Fitting an antibody to a charged patch of LSm6

The site on yeast U6 snRNA-associated Sm-like protein LSm6 poses a problem of mixed chemistry. Its strands and loops place acidic, basic, polar and greasy side chains close together, and an antibody Fv must complement them while compensating for the water it displaces.

Target sequence: MDTEEQKKTTNSVANYLSGITSSPVIVKLNNGFEYHGILSSIDGFMNIVLEKCSEQVGSKVVKNYNELFLRGNNVMYISQA

Starting design: VH: QVQLVQSGAEVKKPGASVKVSCKASGYNFADSFINWVRQAPGQGLEWMGWIYPKLGTTDYAQKVQGRVTMTADTSTSTAYMDLRSLRSDDTAVYYCAREIYRRPWEGLDVWGQGTTVTVSS VL: DIVMTQTPLSLSVTPGQPASISCKSSQSLVNITGYTLLYWYLQKPGQPPQLLIYEVSNRFSGVPDRFSGSGSGTDFTLKISRVEAEDVGIYYCMQDRETPMTFGQGTKVEIK

Predicted structure:
């Protein structure tokens, strides 16, 4: 039960991440900055590469990046856009 | 059929403003960039900026920063480029072009027919 | 800004013969995830530009297979295996590795 339940949960997370790769996402950092871009890469430590993304603070765009690396330890969450 | 249809030619004096429209059809307008590219007579292509209609986010070329505003109305599937304080070297054909916001990055895959803006004293 | 340099600027070709256009960038067009963001457009007389090739070598939908792109890093080539009358126009390379997007100065292809 526990092993199969853990495997199901792991597969669900992997399926979610696979399903949002190459699509628009929002990444919220612990410092309150939001990044809206295309998820190009994500690893098991939540290290993230975004493409064509905007950096936003309180819905105001501060800067745009053709690509951006975000360190996983700064990430609060990632969601579909 | 995916299509971008632009507003008609404009003749302006230096110091005036121009607002070019770009009406999209045949795809989900909100989900793709609209880029603006201009071409002075006998010259090459110069990128001016883009707008992402879903979020209203923009990025402008430094050369036109401060004089350009790009907007989009998702209810009418229309993008706009407003260029102010016109100079004679703003004389060009202005194109809107779609850039799909997903991988693979195909570039500017659909272009409007162009809008000629002539700035003369 | 990334400077895109095309050679030649003008090319006069006998129908049915090959043509080759070079594009060089002032810095690498390879992004973090290993894609190379180099594009080719054709502007036929009196028309807006049209996309031919994306990401170096991929033909856009509807582009004939006589068009091929190649290259890596900073050096790129567009080849037309057999030039036809409808291929007349100005060819531009473009980079989207970083903002601003920049174009080469164009290569005018004419029929002799």
């Amino acid at each position: 039960m526990d092993t199969e339940e853990q495997k199901k949960t792991t597969n669900s997370v992997a399926n979610y991440l696979s399903g949002i790769t190459s699509s628009p996402v929002i990444v919220k950092l612990n410092n309150g900055f939001e990044y809206h871009g295309i998820l190009s890469s994500i690893d098991g430590f939540m290290n993230i590469v975004l493409e064509k993304c905007s950096e936003q603070v309180g819905s105001k765009v501060v800067k745009n990046y053709n690509e951006l690396f975000l360190r996983g330890n700064n990430v609060m969450y990632i969601s579909q856009a | 059929q995916v299509q971008l249809v632009q507003s008609g030619a404009e003749v302006k004096k230096p110091g005036a403003s121009v607002k070019v429209s770009c009406k999209a059809s045949g795809y989900n307008f909100a989900d793709s960039f609209i880029n603006w590219v201009r071409q002075a007579p006998g010259q090459g292509l110069e990128w001016m900026g883009w707008i992402y209609p879903k979020l209203g986010t923009t990025d402008y070329a430094q050369k036109v920063q401060g004089r350009v505003t790009m907007t989009a109305d998702t209810s009418t599937s229309t993008a706009y480029m407003d260029l102010r304080s016109l100079r004679s070297d703003d004389t060009a054909v202005y194109y809107c072009a779609r850039e799909i916001y997903r991988r693979p990055w195909e570039g500017l895959d659909v272009w409007g027919q162009g809008t000629t803006v002539t700035v003369s004293s | 800004d990334i400077v895109m340099t095309q050679t030649p600027l003008s090319l006069s070709v006998t129908p049915g013969q090959p043509a080759s256009i070079s594009c060089k960038s002032s810095q690498s067009l390879v992004n973090i995830t290993g894609y190379t963001l180099l594009y080719w457009y054709l502007q036929k007389p009196g028309q807006p530009p049209q996309l031919l090739i994306y990401e170096v070598s991929n033909r856009f939908s509807g582009v004939p297979d006589r068009f091929s792109g190649s290259g890596s890093g900073t050096d790129f080539t567009l080849k037309i295996s057999r030039v036809e009358a409808e291929d007349v126009g100005i060819y531009y390379c473009m980079q989207d590795r970083e903002t601003p997007m920049t174009f080469g100065q164009g290569t005018k292809v004419e029929i002799k």

Every structure and binding outcome here is computed, and none comes from an experiment. Binder residues are marked VH or VL and numbered sequentially along each chain. Each trial mutates the running best and is compared with it, and only favored mutations are carried forward.

Q: What does R to G at position 103 of VH do?

A: The modelled interaction gets weaker. This CDR-H3 arginine forms a salt bridge with target E51. Glycine has no side chain to supply it, and the variant cannot be placed with confidence.

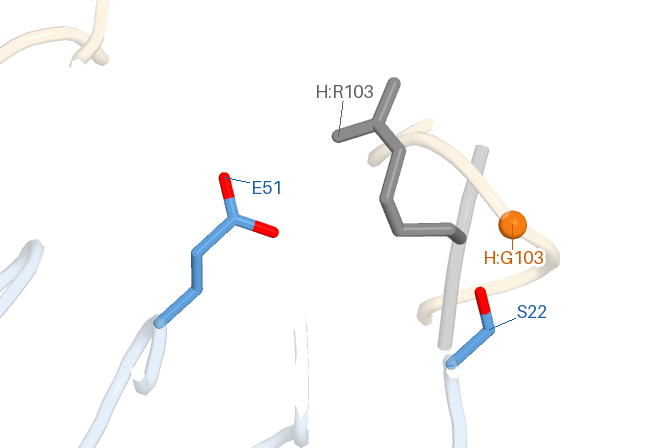
VH R to G at position 103, overlaid on the earlier pose, with the old residue gray, the new orange, and target S22 and E51 blue. Each close-up shows one of several predicted models, with close polar atoms joined by dashes; the discussion ignores those that don't recur across predictions.

Q: How does I to L at position 32 of VL fare?

A: It is favored by the calculation and becomes the running best. In CDR-L1, both isomers rest against target E67 and make a backbone hydrogen bond to it, so the contacts do not explain the gain.

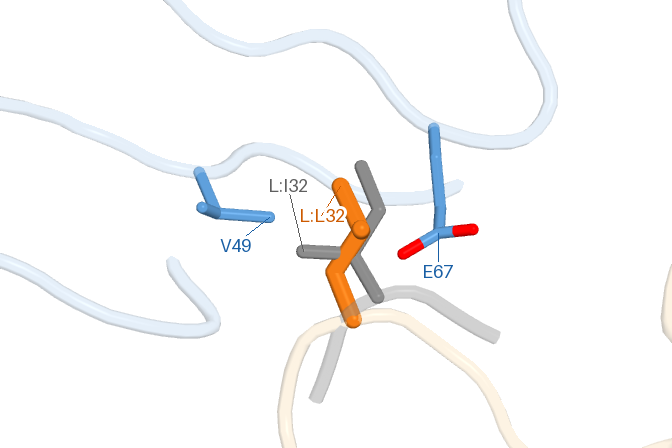
VL I to L at position 32, with target V49 and E67.

Q: What about R to Y at position 103 of VH?

A: This is predicted to impair binding severely. Arginine touches target S22 and pairs with E51, whereas tyrosine yields no reliable pose. Bulk apparently cannot substitute for positive charge.

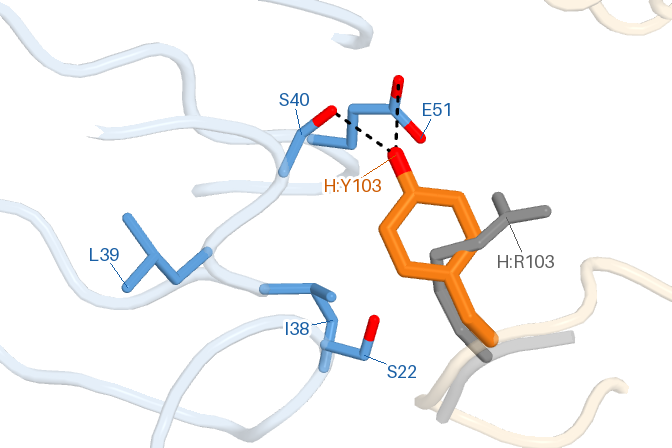
VH R to Y at position 103, with target S22, I38, S40 and E51.

Q: What follows from R to N at position 97 of VL?

A: The modelled interaction gets much weaker. This CDR-L3 arginine makes a backbone hydrogen bond to target N66 and a salt bridge with E67. Short, neutral asparagine cannot form that bridge, and its placement is uncertain.

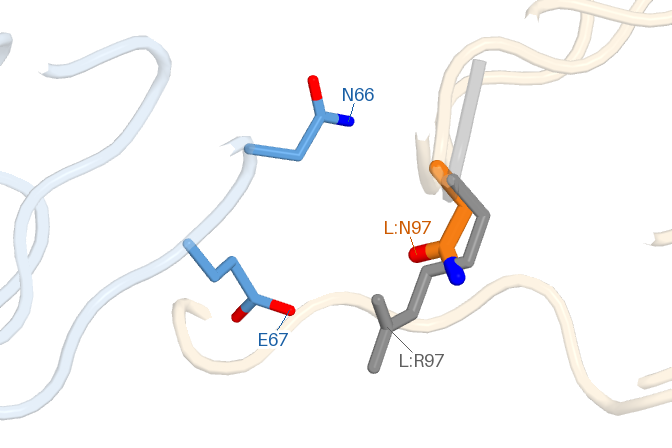
VL R to N at position 97, overlaid on the earlier pose, with target N66 and E67.

Q: How does N to H at position 31 of VL compare?

A: The calculation strongly disfavors it. The CDR-L1 asparagine hydrogen-bonds to target E51. Histidine's larger ring may not reproduce that geometry, though there is no dependable pose to check.

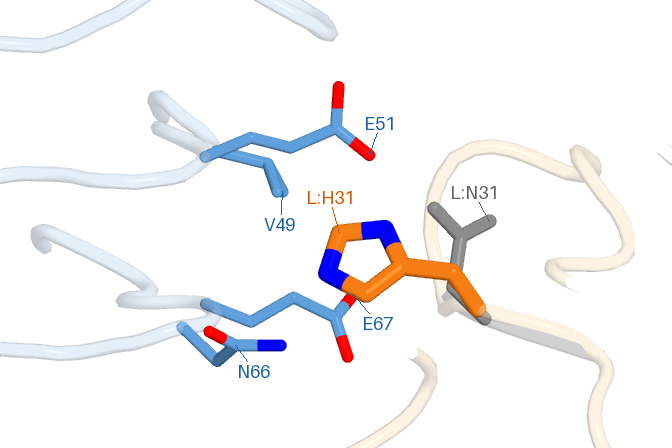
VL N to H at position 31, overlaid on the earlier pose, with target E51 and E67.

Q: What happens with R to E at position 97 of VL?

A: Predicted binding is greatly impaired, and the pose becomes unclear. Where arginine pairs with target E67, glutamate would bring two negative charges together, probably causing repulsion.

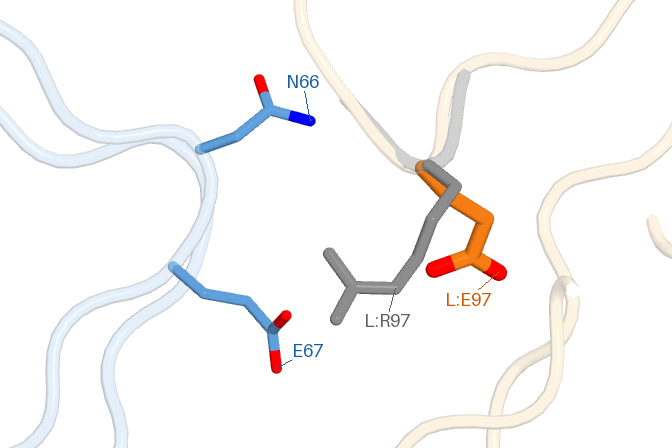
VL R to E at position 97, overlaid on the earlier pose, with target N66 and E67.

Q: And N to K at position 31 of VL?

A: The modelled interaction weakens. Lysine replaces the hydrogen bond to target E51 with a salt bridge and touches E67, but the binder shifts. VH gains packing against target P24, I38 and K52 while losing some against G37, V61 and N64. Together with the histidine result, this suggests that compact asparagine fits the space better.

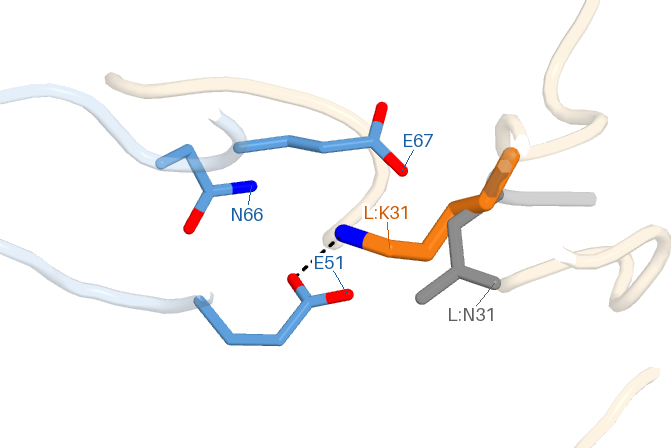
VL N to K at position 31, with target E51, N66 and E67.

Q: What does Y to L at position 101 of VH do?

A: It is heavily disfavored by the calculation. This CDR-H3 tyrosine lies against target G37, I38 and K52 and hydrogen-bonds to the K52 backbone. Leucine, lacking both ring and hydroxyl, gives no trustworthy pose.

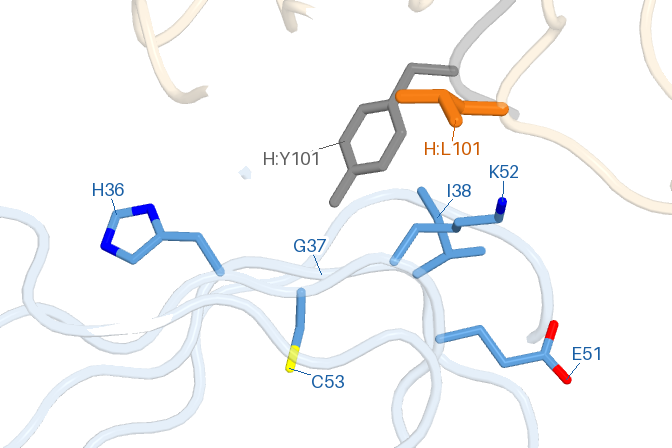
VH Y to L at position 101, with target G37, I38 and K52.

Q: How does L to W at position 32 of VL fare?

A: The modelled interaction becomes far weaker. Leucine packs against target E67 and makes a backbone hydrogen bond to it. Tryptophan leaves the complex poorly defined, perhaps because it needs more room than leucine or isoleucine.

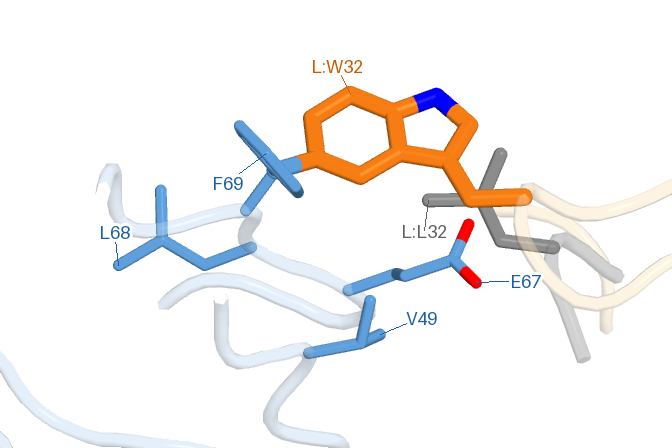
VL L to W at position 32, with target V49, E67 and F69.

Q: What about L to S at position 55 of VH?

A: This is predicted to improve binding and is kept. The CDR-H2 leucine only grazes target S54 and Q56, and serine makes no lasting contact. Removing a largely unused greasy group may help, but the contacts offer no clear reason.

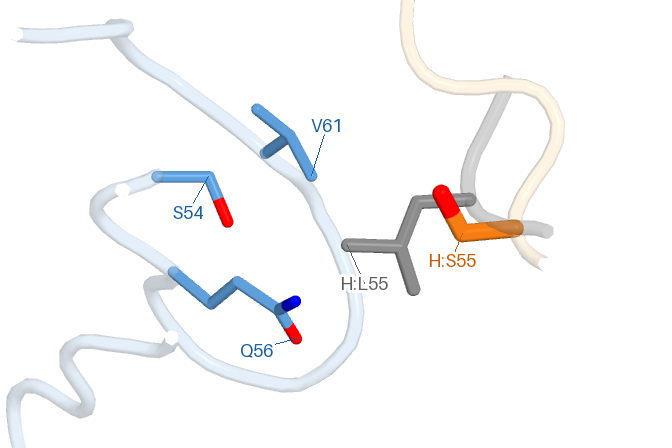
VH L to S at position 55, with target S54, Q56 and V61.

Q: What follows from T to N at position 57 of VH?

A: The modelled interaction gets stronger, giving a new running best. This CDR-H2 position stays against target V61 and adds a hydrogen bond to N64, plausibly because the amide reaches farther than threonine's hydroxyl. Elsewhere, VL L32 gains contact with target V49, while VH D59 leaves target N64 and VH Y101 leaves target G37.

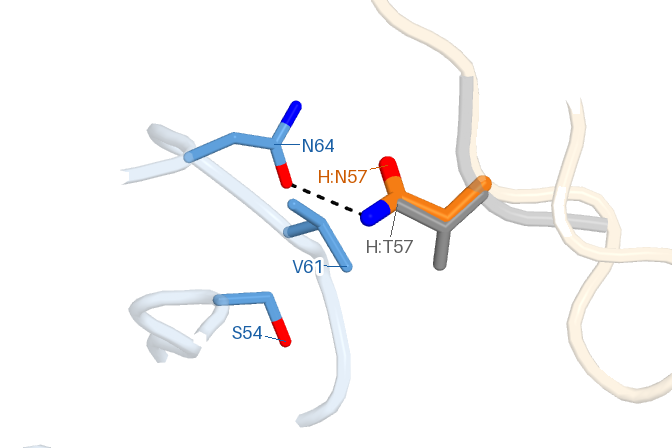
VH T to N at position 57, with target S54, V61 and N64.

Q: How does R to S at position 103 of VH compare?

A: The calculation strongly disfavors it. Serine cannot keep the salt bridge with target E51, and no convincing pose emerges. As with glycine and tyrosine, lost charge is the likely cause.

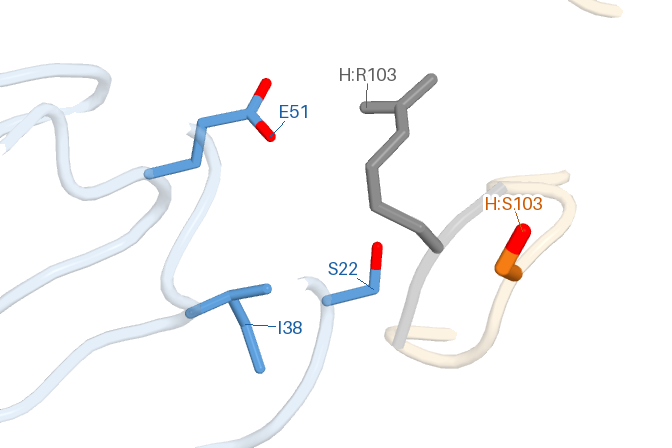
VH R to S at position 103, overlaid on the earlier pose, with target S22, I38 and E51.

Q: What happens with R to V at position 97 of VL?

A: A much weaker modelled interaction results, with an uncertain pose. Valine offers target E67 no charged partner. Like asparagine and glutamate, it points to the value of arginine's salt bridge.

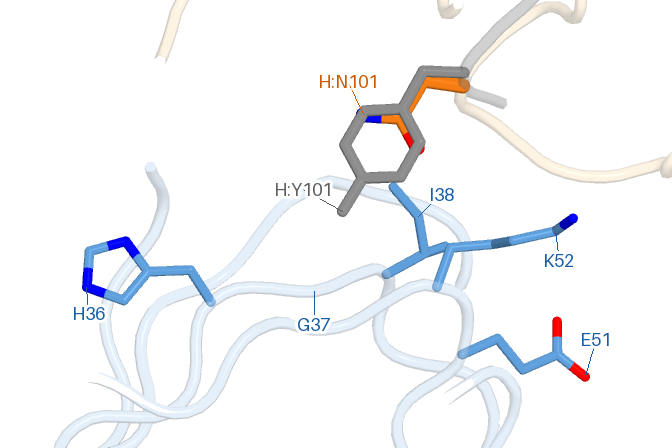
VL R to V at position 97.

Correction of order: the trial that precedes the valine mutation, made from the same running best, is Y to N at position 101 of VH.

Q: What does Y to N at position 101 of VH do?

A: It is predicted to impair binding greatly. Asparagine still touches target I38 but loses the packing and backbone hydrogen bond at K52, probably for lack of reach. VL D96 also loses a hydrogen bond to target N66.

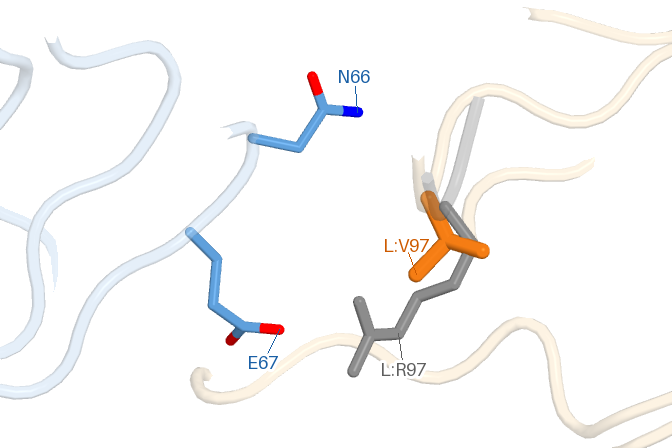
VL R to V at position 97, overlaid on the earlier pose with target N66 and E67, whereas the preceding image actually shows VH Y to N at position 101 with target I38 and K52.

Q: And Y to R at position 101 of VH?

A: This is heavily disfavored by the calculation. Arginine retains packing with target I38 and K52 and bridges to E51, but it loses the backbone hydrogen bond and puts positive charge beside K52. Despite new packing elsewhere, VH N57 loses target V61 and N64, and VH W50 loses target N64. These costs seem to outweigh the added bridge.

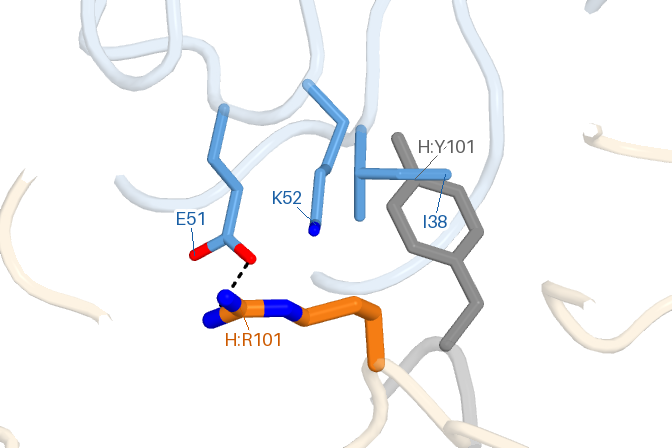
VH Y to R at position 101, with the old binder overlaid on the new pose, beside target I38, E51 and K52.

Q: How does Y to G at position 101 of VH fare?

A: The modelled interaction gets far weaker, and the pose is unreliable. Glycine removes the side chain that meets target I38 and K52 and may also loosen the loop.

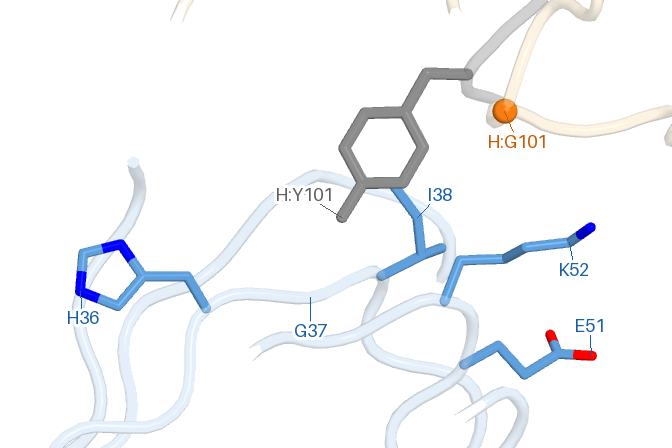
VH Y to G at position 101, overlaid on the earlier pose, with target G37, I38 and K52.

Q: What about W to R at position 105 of VH?

A: The calculation favors it, and it joins the running best. This CDR-H3 position trades a hydrogen bond to target E51 for a salt bridge, still packing against E51 and K52 but leaving I38. VH Y101 gains contacts with target P24, G37 and the H36 backbone. These gains apparently outweigh like charge near target K52, the loss of the VL D96 bridge to that lysine, and lost hydrogen bonds from VL D96 and T99 to target N66.

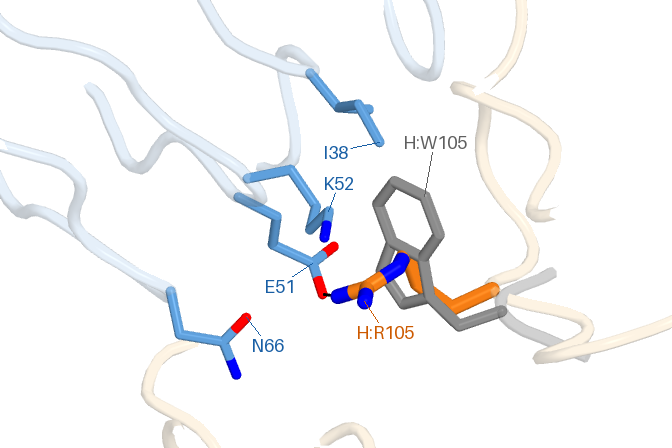
VH W to R at position 105, with target I38, E51, K52 and N66.

Q: What follows from N to L at position 57 of VH?

A: It is predicted to impair binding. Leucine touches target V61 and N64 but cannot make asparagine's hydrogen bond to N64, and VH Y101 loses its bond to the target H36 backbone. Packing alone seems a poorer match here.

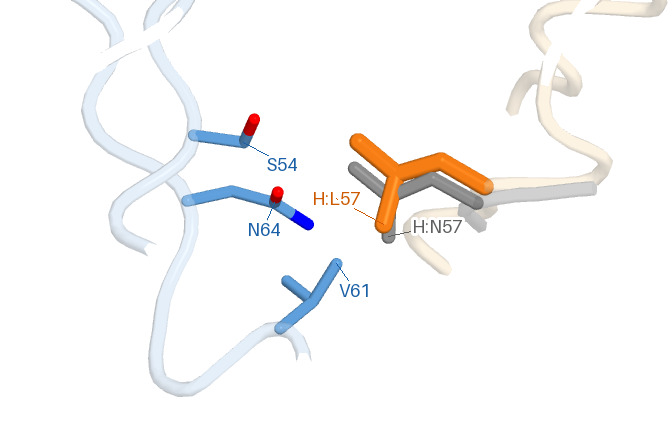
VH N to L at position 57, with target S54, V61 and N64.

The overall best carries I to L at position 32 of VL and, in VH, L to S at position 55, T to N at position 57 and W to R at position 105. Its interface is confidently predicted, and its modelled interaction is far stronger than the starting design's.

Final design: VH: QVQLVQSGAEVKKPGASVKVSCKASGYNFADSFINWVRQAPGQGLEWMGWIYPKSGNTDYAQKVQGRVTMTADTSTSTAYMDLRSLRSDDTAVYYCAREIYRRPREGLDVWGQGTTVTVSS VL: DIVMTQTPLSLSVTPGQPASISCKSSQSLVNLTGYTLLYWYLQKPGQPPQLLIYEVSNRFSGVPDRFSGSGSGTDFTLKISRVEAEDVGIYYCMQDRETPMTFGQGTKVEIK

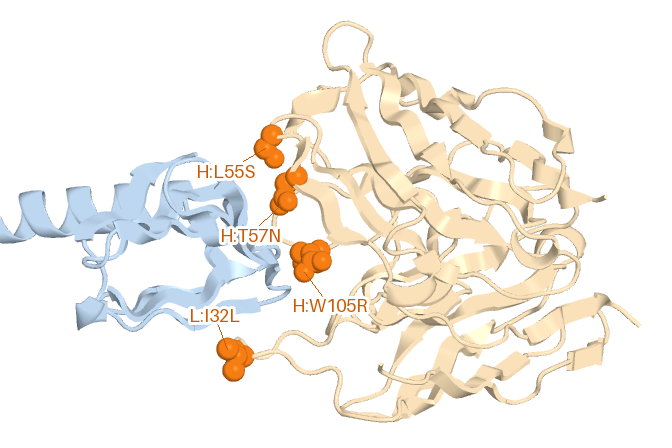
The final complex, with the target pale blue, the binder pale orange and the mutated side chains as orange spheres.

The predictions favor arginines facing this target's glutamates: VH 103 and 105 at target E51, and VL 97 at target E67. They favor tyrosine at VH 101, where it packs across target I38 and K52 and bonds to the backbone. Asparagine suits VL 31 and VH 57, hydrogen-bonding to target E51 and N64 respectively. Leucine is preferred at VL 32, and serine at the peripheral VH 55.

They disfavor removing the charge at VH 103 or VL 97, replacing VH Y101, enlarging VL 31 or 32, and making VH 57 purely greasy. A new salt bridge to target E51 is no guarantee: it accompanies stronger predicted binding at VH 105, but weaker at VL 31 and VH 101.